# Minibinder design against a Brachybacterium siderophore-interacting protein

The target is the siderophore-interacting protein C-terminal domain-containing protein from Brachybacterium.

Target sequence: MIARTPRHLLIGDEQDVSLLRMVLASFPEDAVGELLLELPNPECPPIPAPDGIALRPLPRAVGAPPGVRACMALGAWIDEWVLDEHASAKGHAIFVGMAGNPFVERWCEAMLGHHPQLHLHRPWRASAPQ

Starting binder sequence: EEERRREIRIEIIELLSKLFNVLSFLLFLIDFDKDRDDDRVERRIDKIRKPFSENRSSFVSIASKNGDDDAIIIVITLYSAFEEKIDRFRRRR

Folding the sequences together gives this model.
Amino acid sequence: MIARTPRHLLIGDEQDVSLLRMVLASFPEDAVGELLLELPNPECPPIPAPDGIALRPLPRAVGAPPGVRACMALGAWIDEWVLDEHASAKGHAIFVGMAGNPFVERWCEAMLGHHPQLHLHRPWRASAPQ
Amino acid sequence: EEERRREIRIEIIELLSKLFNVLSFLLFLIDFDKDRDDDRVERRIDKIRKPFSENRSSFVSIASKNGDDDAIIIVITLYSAFEEKIDRFRRRR
């Protein structure tokens, strides 16, 4: 049995920056993959990560709801690395932030409905602050 | 005074929730990568567990002094879930 090194995808928006910093600090130094960060403006906060994790800012289009650009990028990534004929679901690990974003939640549910073999790790969010 | 206490409660609960989410993804990755180095696995878990425990203890002390029983219950529940997740992971190995 040959195990492949997984390619990691972490995706989130500006509200996930502190969470993503903590997740990436737990990564081994030889992790490879991408961090896709949807931002309301072109300036990107610094997020330390292993050298093999490339940070790609995703500027939010004017007037677009949060999560739209991120889900399009997530879909393209899944097409490239997971669903492509020469890729395997065993070769990926996906963290989807933006907890509580209803567009992102519905998008992820639809994606899993079409491809139930996918594993999209989504953060749990505590109850709304009281 | 009251507004400041509410802000501190929200900030701590959000931090503990983030640490819980970090743990959840870490344990998934260790299983997915089939990492069998128990010492390395435990060191990675401890990097998350230590700040969780320290922030929980500090917050419970402050909330107890302020009589904020609801906040204490939330934090204790989150800590119990955190530790149960680690215990289940260790039993699966």

All structures and outcomes described here are computed predictions, and none comes from an experiment.

## 1. Asp33 to Arg

With Asp33 to Arg, the binder is predicted to bind about as well as the starting design. Asp33, in a binder loop, rests on target Pro6. The arginine instead lies against target Pro28 and forms a salt bridge with target Asp30, while binder Phe32 loses target His92. The gains and losses may cancel, and the starting design remains the current lead.

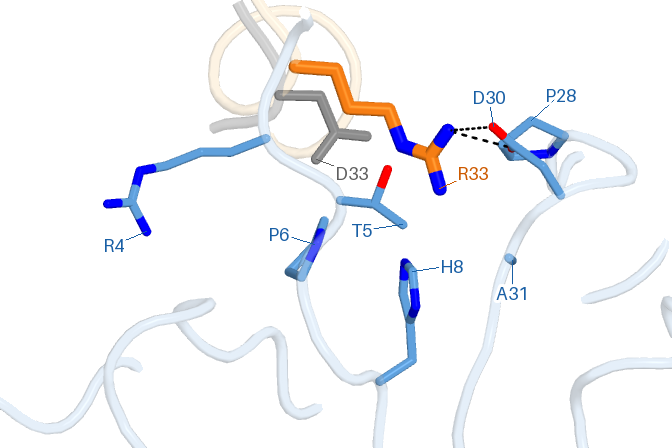
Asp33 to Arg, with the old side chain in gray, the new one in orange, and target residues including Pro6, Pro28 and Asp30 in blue. The close-ups each come from a single predicted structure, whose polar contacts are dashed; a bond that most other predictions lack is treated as absent in the text.

## 2. Pro51 to Val

Pro51 to Val, in the binder's second helix, is predicted to bind better. The proline has no lasting contact, whereas valine packs against target Met22 and Ala25. The pose shifts: binder Val22 trades target Met22 for Leu19 and Phe95, binder Leu26 reaches target Ser26, and binder Lys18 leaves target Ser18 and Met22. Both the added nonpolar packing and the removal of a helix-disrupting proline may help. This design becomes the current lead.

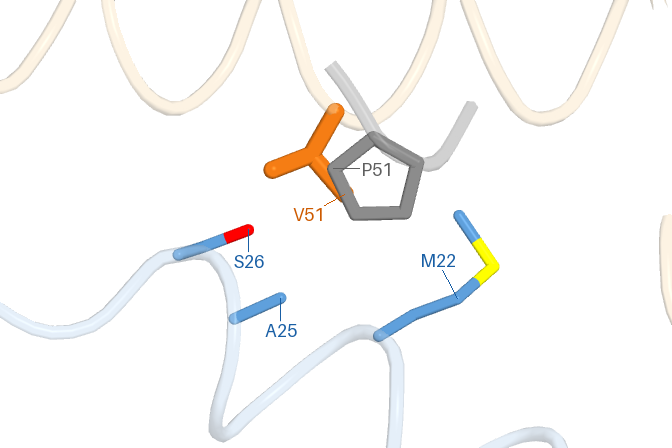
Pro51 to Val near target Met22, Ala25 and Ser26, with the old binder laid onto the new pose.

## 3. Leu19 to Asp

The design with Leu19 to Asp is predicted to bind far worse and is dropped. Binder Leu19, in the first helix, sits against target Met22, and the aspartate version has no reliable bound position. A likely reason is the cost of burying a charge against a nonpolar methionine.

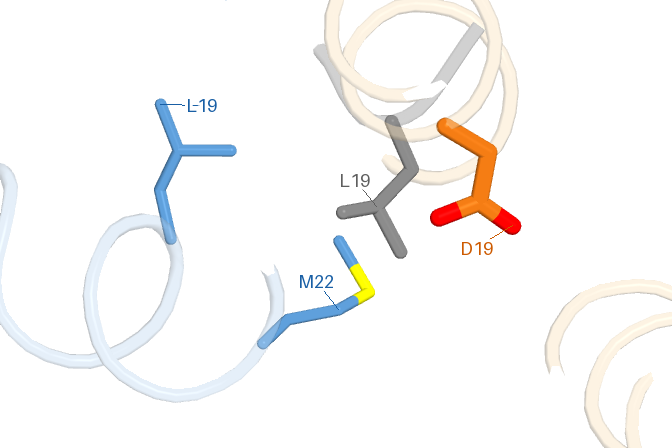
Binder Leu19 to Asp beside target Leu19 and Met22.

## 4. Leu15 to Arg

Leu15 to Arg is predicted to bind much worse than the current lead, which stays. This first-helix leucine has no steady target contact in the lead, so lost packing does not explain why the new complex cannot be modelled with confidence. A long, charged side chain may be poorly tolerated near target Leu19.

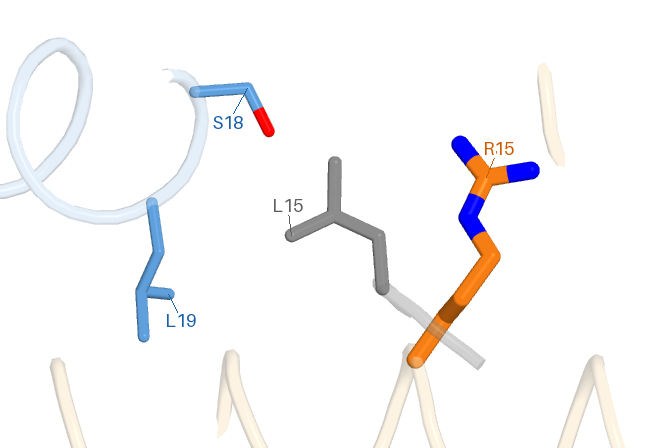
Leu15 to Arg near target Ser18 and Leu19.

## 5. Phe28 to His

Changing Phe28 to His leaves predicted binding about the same, and the replacement is not kept. Either ring at this first-helix position lies against target His121, which suggests that the site accepts a smaller, more polar aromatic group.

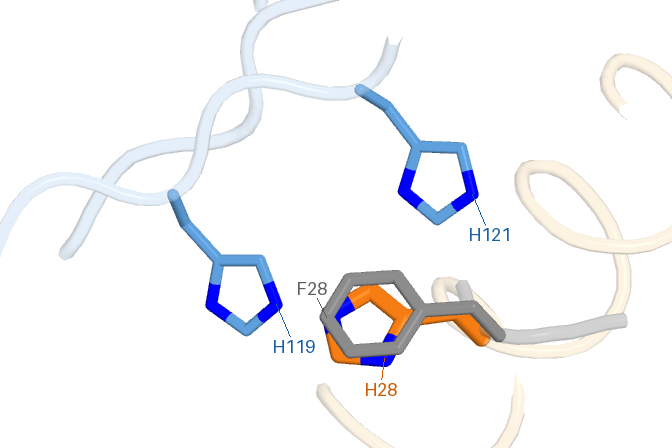
Phe28 to His with target His119 and His121.

## 6. Leu29 to Phe

With Leu29 to Phe, the binder is predicted to bind far worse, so leucine stays. Leu29, late in the first helix, fits against target His8 and Phe27, while the phenylalanine design finds no dependable pose. Both side chains are hydrophobic, so the ring's bulk or rigid shape is the likelier problem.

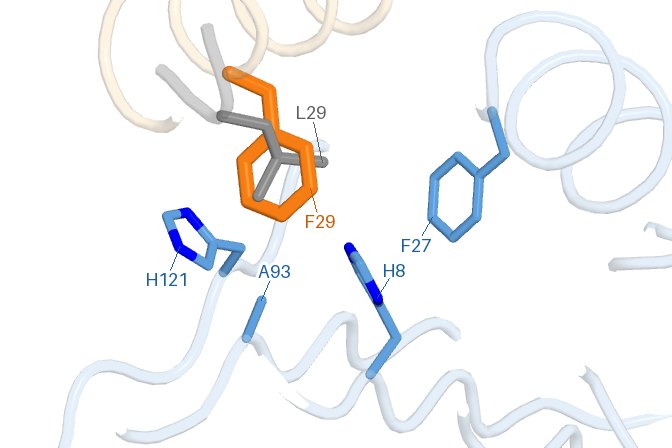
Leu29 to Phe among target His8, Phe27, Ala93 and His121.

## 7. Phe25 to His

Phe25 to His gives a design that is predicted to bind far worse and is set aside. From the first helix, binder Phe25 reaches a largely hydrophobic patch of target Val23, Phe27, Phe95 and His121. With histidine, the binder's placement becomes uncertain. The smaller ring probably fills this patch poorly and buries nitrogens that need hydrogen-bond partners.

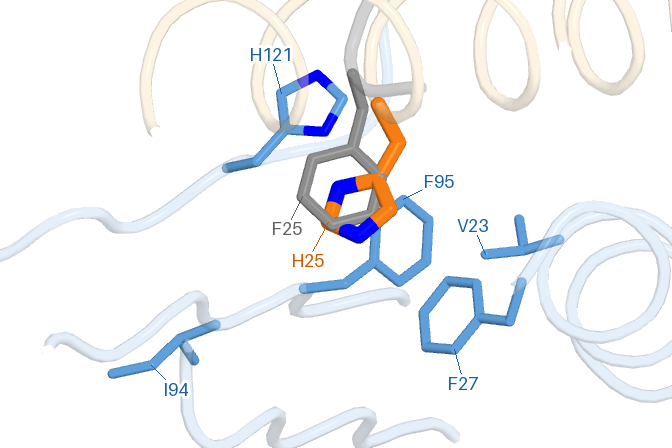
Phe25 to His among target Val23, Phe27, Ile94, Phe95 and His121.

## 8. Arg44 to Ala

The replacement Arg44 to Ala is predicted to bind much worse, and the current lead stands. Arg44, in the binder's second helix, leans on target Pro28, and no convincing complex emerges with alanine. A methyl group may be too short to cover the proline, though that contact alone hardly explains so large a loss.

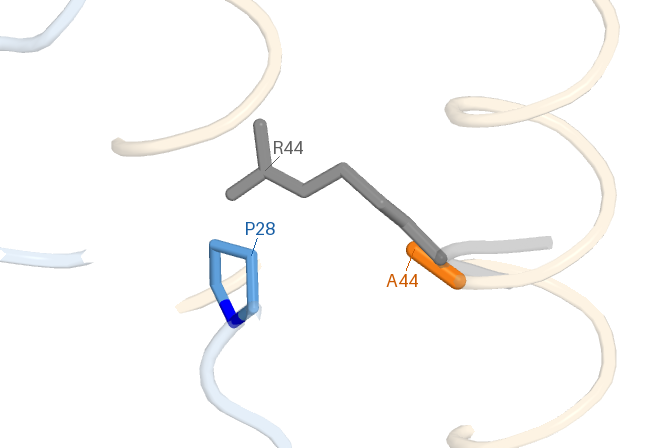
Arg44 to Ala beside target Pro28.

## 9. Leu19 to Glu, Val22 to Ala and Arg44 to Leu

Combining Leu19 to Glu, Val22 to Ala and Arg44 to Leu yields a design predicted to bind far worse. In the current lead, binder Leu19 meets target Met22, binder Val22 meets target Leu19, Val23 and Phe95, and binder Arg44 meets target Pro28. The new pose is too uncertain to read. The acid at position 19 echoes design 3, but the loss cannot be assigned to any one replacement, and none is kept.

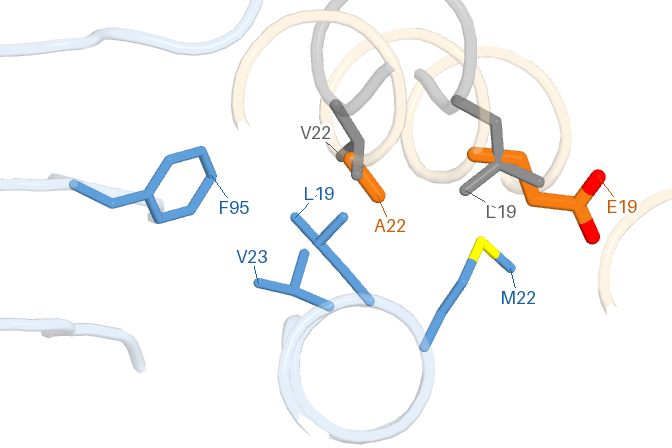
Binder Val22 to Ala and Leu19 to Glu near target Leu19, Met22, Val23 and Phe95.

## 10. Leu29 to Gln

Leu29 to Gln is predicted to bind worse and is not adopted. The leucine's fit against target His8 and Phe27 gives way to a poorly defined complex. Glutamine is similar in size, so its polar amide or unbranched shape may be responsible. The loss is smaller than with phenylalanine.

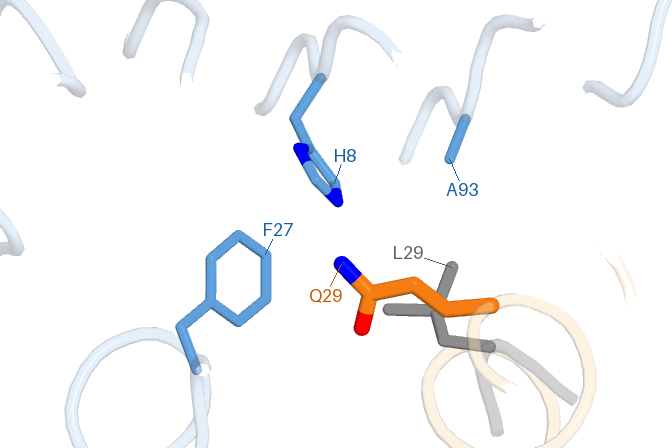
Leu29 to Gln with target His8, Phe27 and Ala93.

## 11. Ser17 to Met, Leu29 to Met and Phe32 to Trp

With Ser17 to Met, Leu29 to Met and Phe32 to Trp, all in the first helix, the binder is predicted to bind far worse. Beforehand, binder Ser17 only grazes target Trp124 and Ala126, binder Leu29 contacts target His8 and Phe27, and binder Phe32 contacts target Pro6, Gly91 and His119. Afterwards there is no trustworthy pose. Longer or bulkier side chains may crowd the interface, but their separate effects are unknown, and all are discarded.

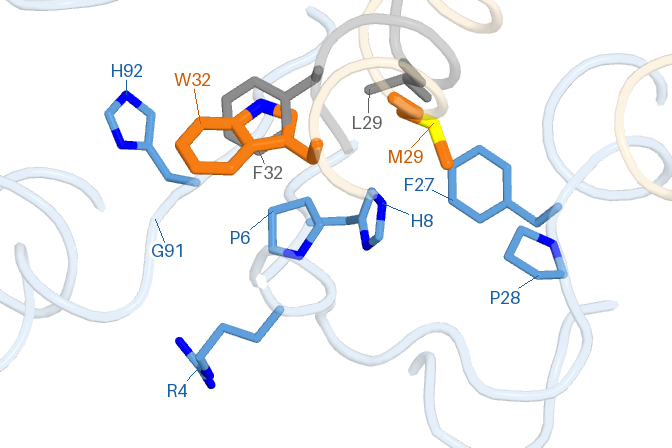
Phe32 to Trp and Leu29 to Met near target Pro6, His8, Phe27 and Gly91.

## 12. Phe32 to Leu

The Phe32 to Leu design is predicted to bind better and becomes the current lead. Leucine keeps the contact with target Pro6 but gives up Gly91 and His119. Elsewhere, binder Phe25 gains target Ala93 and binder Asp35 gains target Arg4. A smaller side chain at the end of the first helix may let its neighbors settle closer to the target.

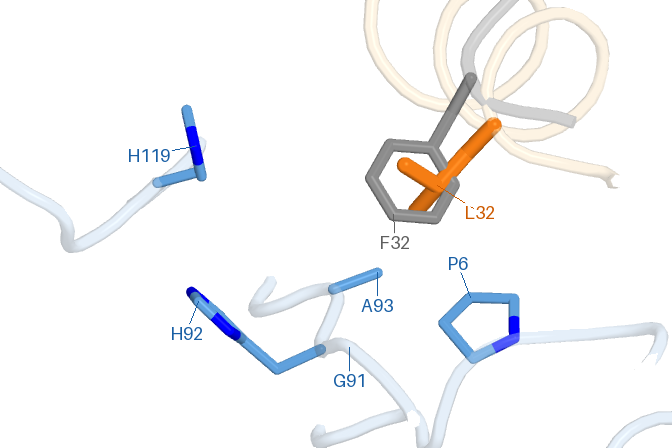
Phe32 to Leu near target Pro6, Gly91, Ala93 and His119.

## 13. Leu15 to Tyr, Leu29 to Thr and Lys65 to Ala

Together, Leu15 to Tyr, Leu29 to Thr and Lys65 to Ala give a design predicted to bind far better, and all carry forward into the current lead. Where binder Leu15 only brushes target Leu19, tyrosine packs against target Ser18 and Leu19 and hydrogen-bonds to that serine. Binder Thr29 keeps target His8 but leaves Phe27. Position 65, in the second helix, has no steady contact before or after.

Binder Phe25, Leu26 and Phe28 also gain target Leu10, Val23 and Ala93, respectively. Tyrosine's reach may secure one end of the interface while the compact threonine allows closer packing toward the other, but no design isolates either effect.

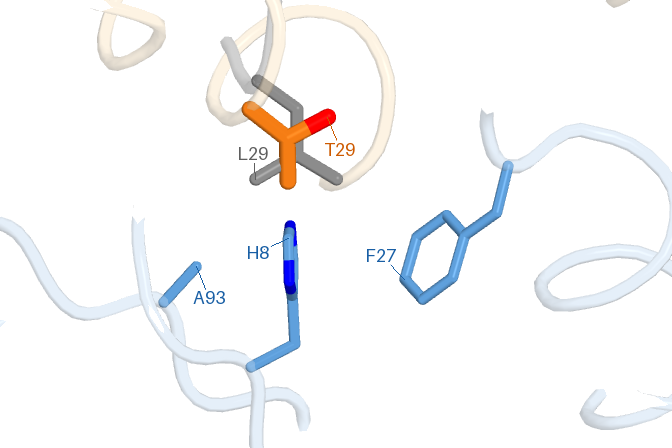
Leu29 to Thr with target His8, Phe27 and Ala93.

## 14. Lys18 to Gly, Phe20 to His and Asp33 to Arg

A design carrying Lys18 to Gly, Phe20 to His and Asp33 to Arg is predicted to bind worse and is not kept. Glycine loses most of the lysine's packing against target Leu19, while binder His20 makes a new contact with target Trp124. Binder Arg33 rests on target Pro6, which the aspartate only skims, and adds a backbone hydrogen bond to target Arg4. It also pairs with target Asp30, but binder Arg40 loses its own salt bridge there.

Binder Asn21 and Arg44 gain hydrogen bonds to the target backbone at Arg122 and Ser26, respectively. These gains do not account for the outcome. Glycine may cost both packing and stability in the first helix, though it is not tested alone.

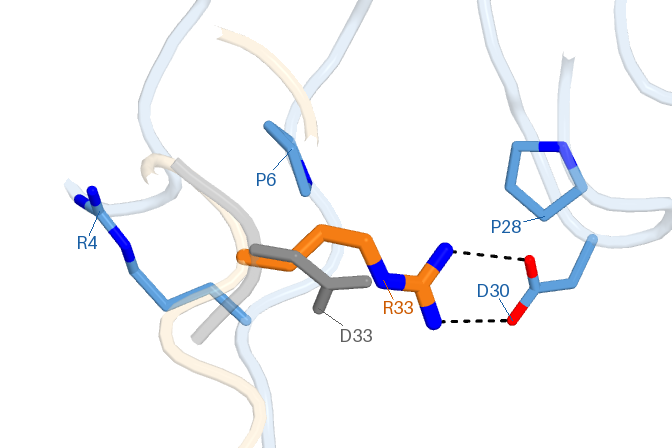
Asp33 to Arg with target Arg4, Pro6, Pro28 and Asp30.

## 15. Phe59 to Thr

Phe59 to Thr is predicted to bind about as well as the current lead, which stays. Neither residue at this second-helix position holds a contact with the target. Binder Tyr15 loses its hydrogen bond and packing with target Ser18, which hints that this interaction is not essential.

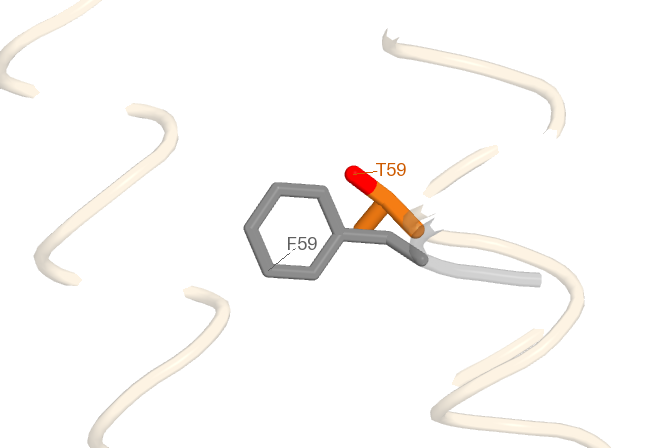
Phe59 to Thr, with no target residue close enough to be drawn.

## 16. Phe28 to His

On the current lead, Phe28 to His makes little difference to predicted binding, and phenylalanine is retained. Histidine keeps target His119 and exchanges target Ala93 for His121, while binder Asn21 gains a hydrogen bond to the backbone of target Arg122. As in design 5, either ring seems to serve.

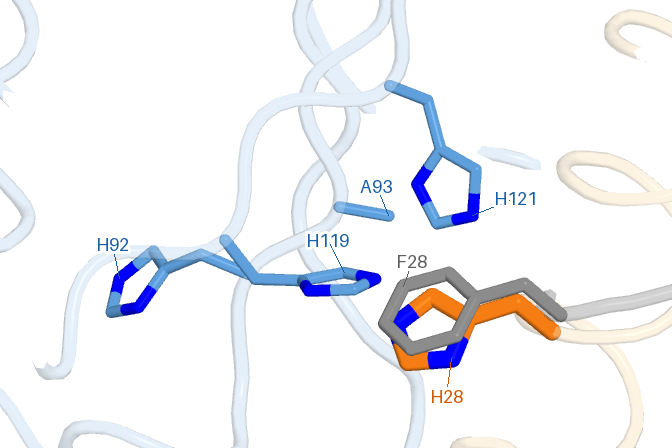
Phe28 to His near target His92, Ala93, His119 and His121.

## 17. Glu14 to Asp

After Glu14 to Asp, predicted binding is essentially unchanged, and the current lead stands. Neither acid at this first-helix position engages the target steadily, so shortening the side chain while keeping its charge probably has little to disturb.

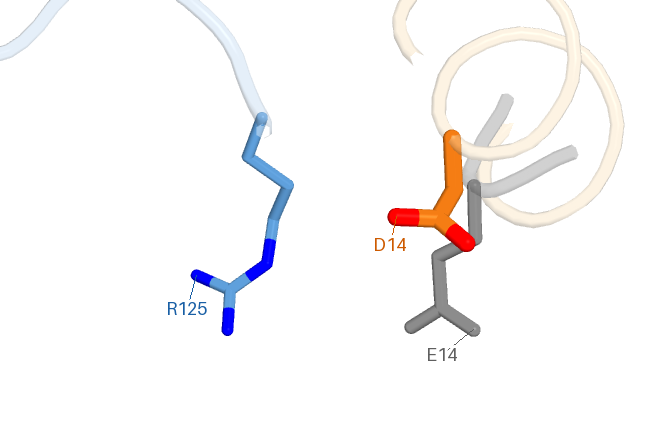
Glu14 to Asp near target Arg125.

## 18. Ser17 to Gly, Asn21 to Ala and Asp33 to Arg

With Ser17 to Gly, Asn21 to Ala and Asp33 to Arg, the binder is predicted to bind about the same, so none is adopted. Position 17 has no lasting contact either way, and binder Ala21 touches target Pro123 where asparagine touches target Trp124. Binder Arg33 meets target Pro6 and again takes over the salt bridge to target Asp30 from binder Arg40, an exchange that may bring no net gain.

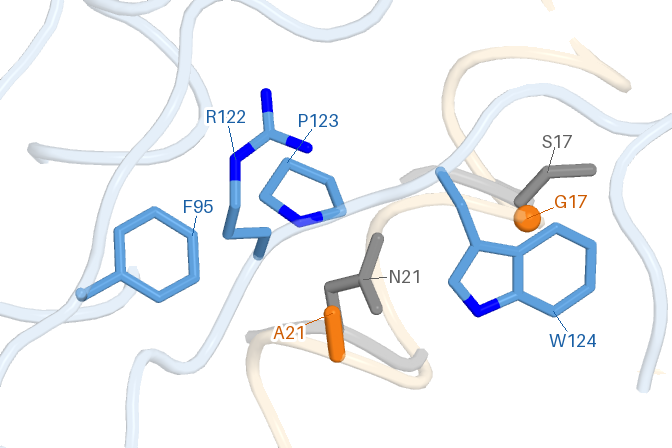
Asn21 to Ala and Ser17 to Gly near target Phe95, Arg122, Pro123 and Trp124.

## Final design

Design 13 is the best overall and is predicted to bind far better than the start, with a confidently modelled interface. It carries Leu15 to Tyr, Leu29 to Thr, Phe32 to Leu, Pro51 to Val and Lys65 to Ala.

Final binder sequence: EEERRREIRIEIIEYLSKLFNVLSFLLFTIDLDKDRDDDRVERRIDKIRKVFSENRSSFVSIASANGDDDAIIIVITLYSAFEEKIDRFRRRR

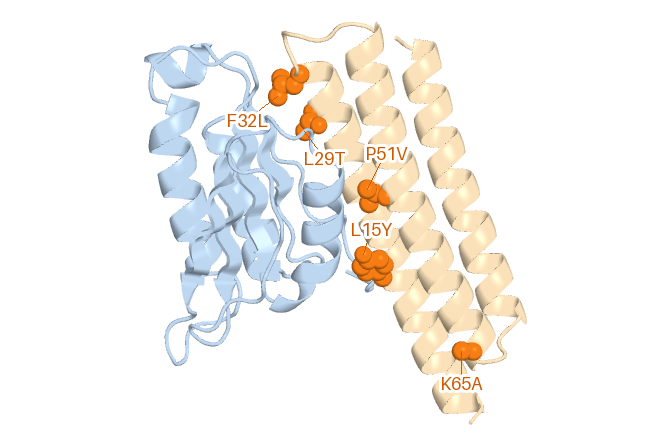
The final complex, with the target in pale blue, the binder in pale orange, and side chains that differ from the start as orange spheres.

## What this target wants from a binder

The predictions favor a hydrophobic face on the binder's first helix, centered on Phe25, whose large nonpolar ring meets target Leu10, Val23, Phe27, Ala93, Ile94, Phe95 and His121. Aliphatic side chains at binder positions 19, 22 and 26 extend this face across target Leu19, Met22 and Val23. At its edges, the predictions favor leucine over phenylalanine at 32 and, as part of a combined change, tyrosine at 15 and a compact threonine at 29. Position 28 accepts phenylalanine or histidine.

On the second helix, the favored residues are a small hydrophobic valine at 51, against target Met22 and Ala25, and a long arginine at 44, over target Pro28. In the final model, binder Phe52 and Asn55 also cover target Met22, binder Lys47 hydrogen-bonds to the backbone of target Phe27, and binder Arg40 pairs with target Asp30, although no design varies these positions.

The predictions argue against an acid at binder position 19, arginine at 15, histidine at 25, phenylalanine or glutamine at 29, and alanine at 44. No design with a salt bridge from position 33 improves predicted binding. Overall, they favor side chains sized to fit closely around the target's hydrophobic patch over extra polar contacts at its rim.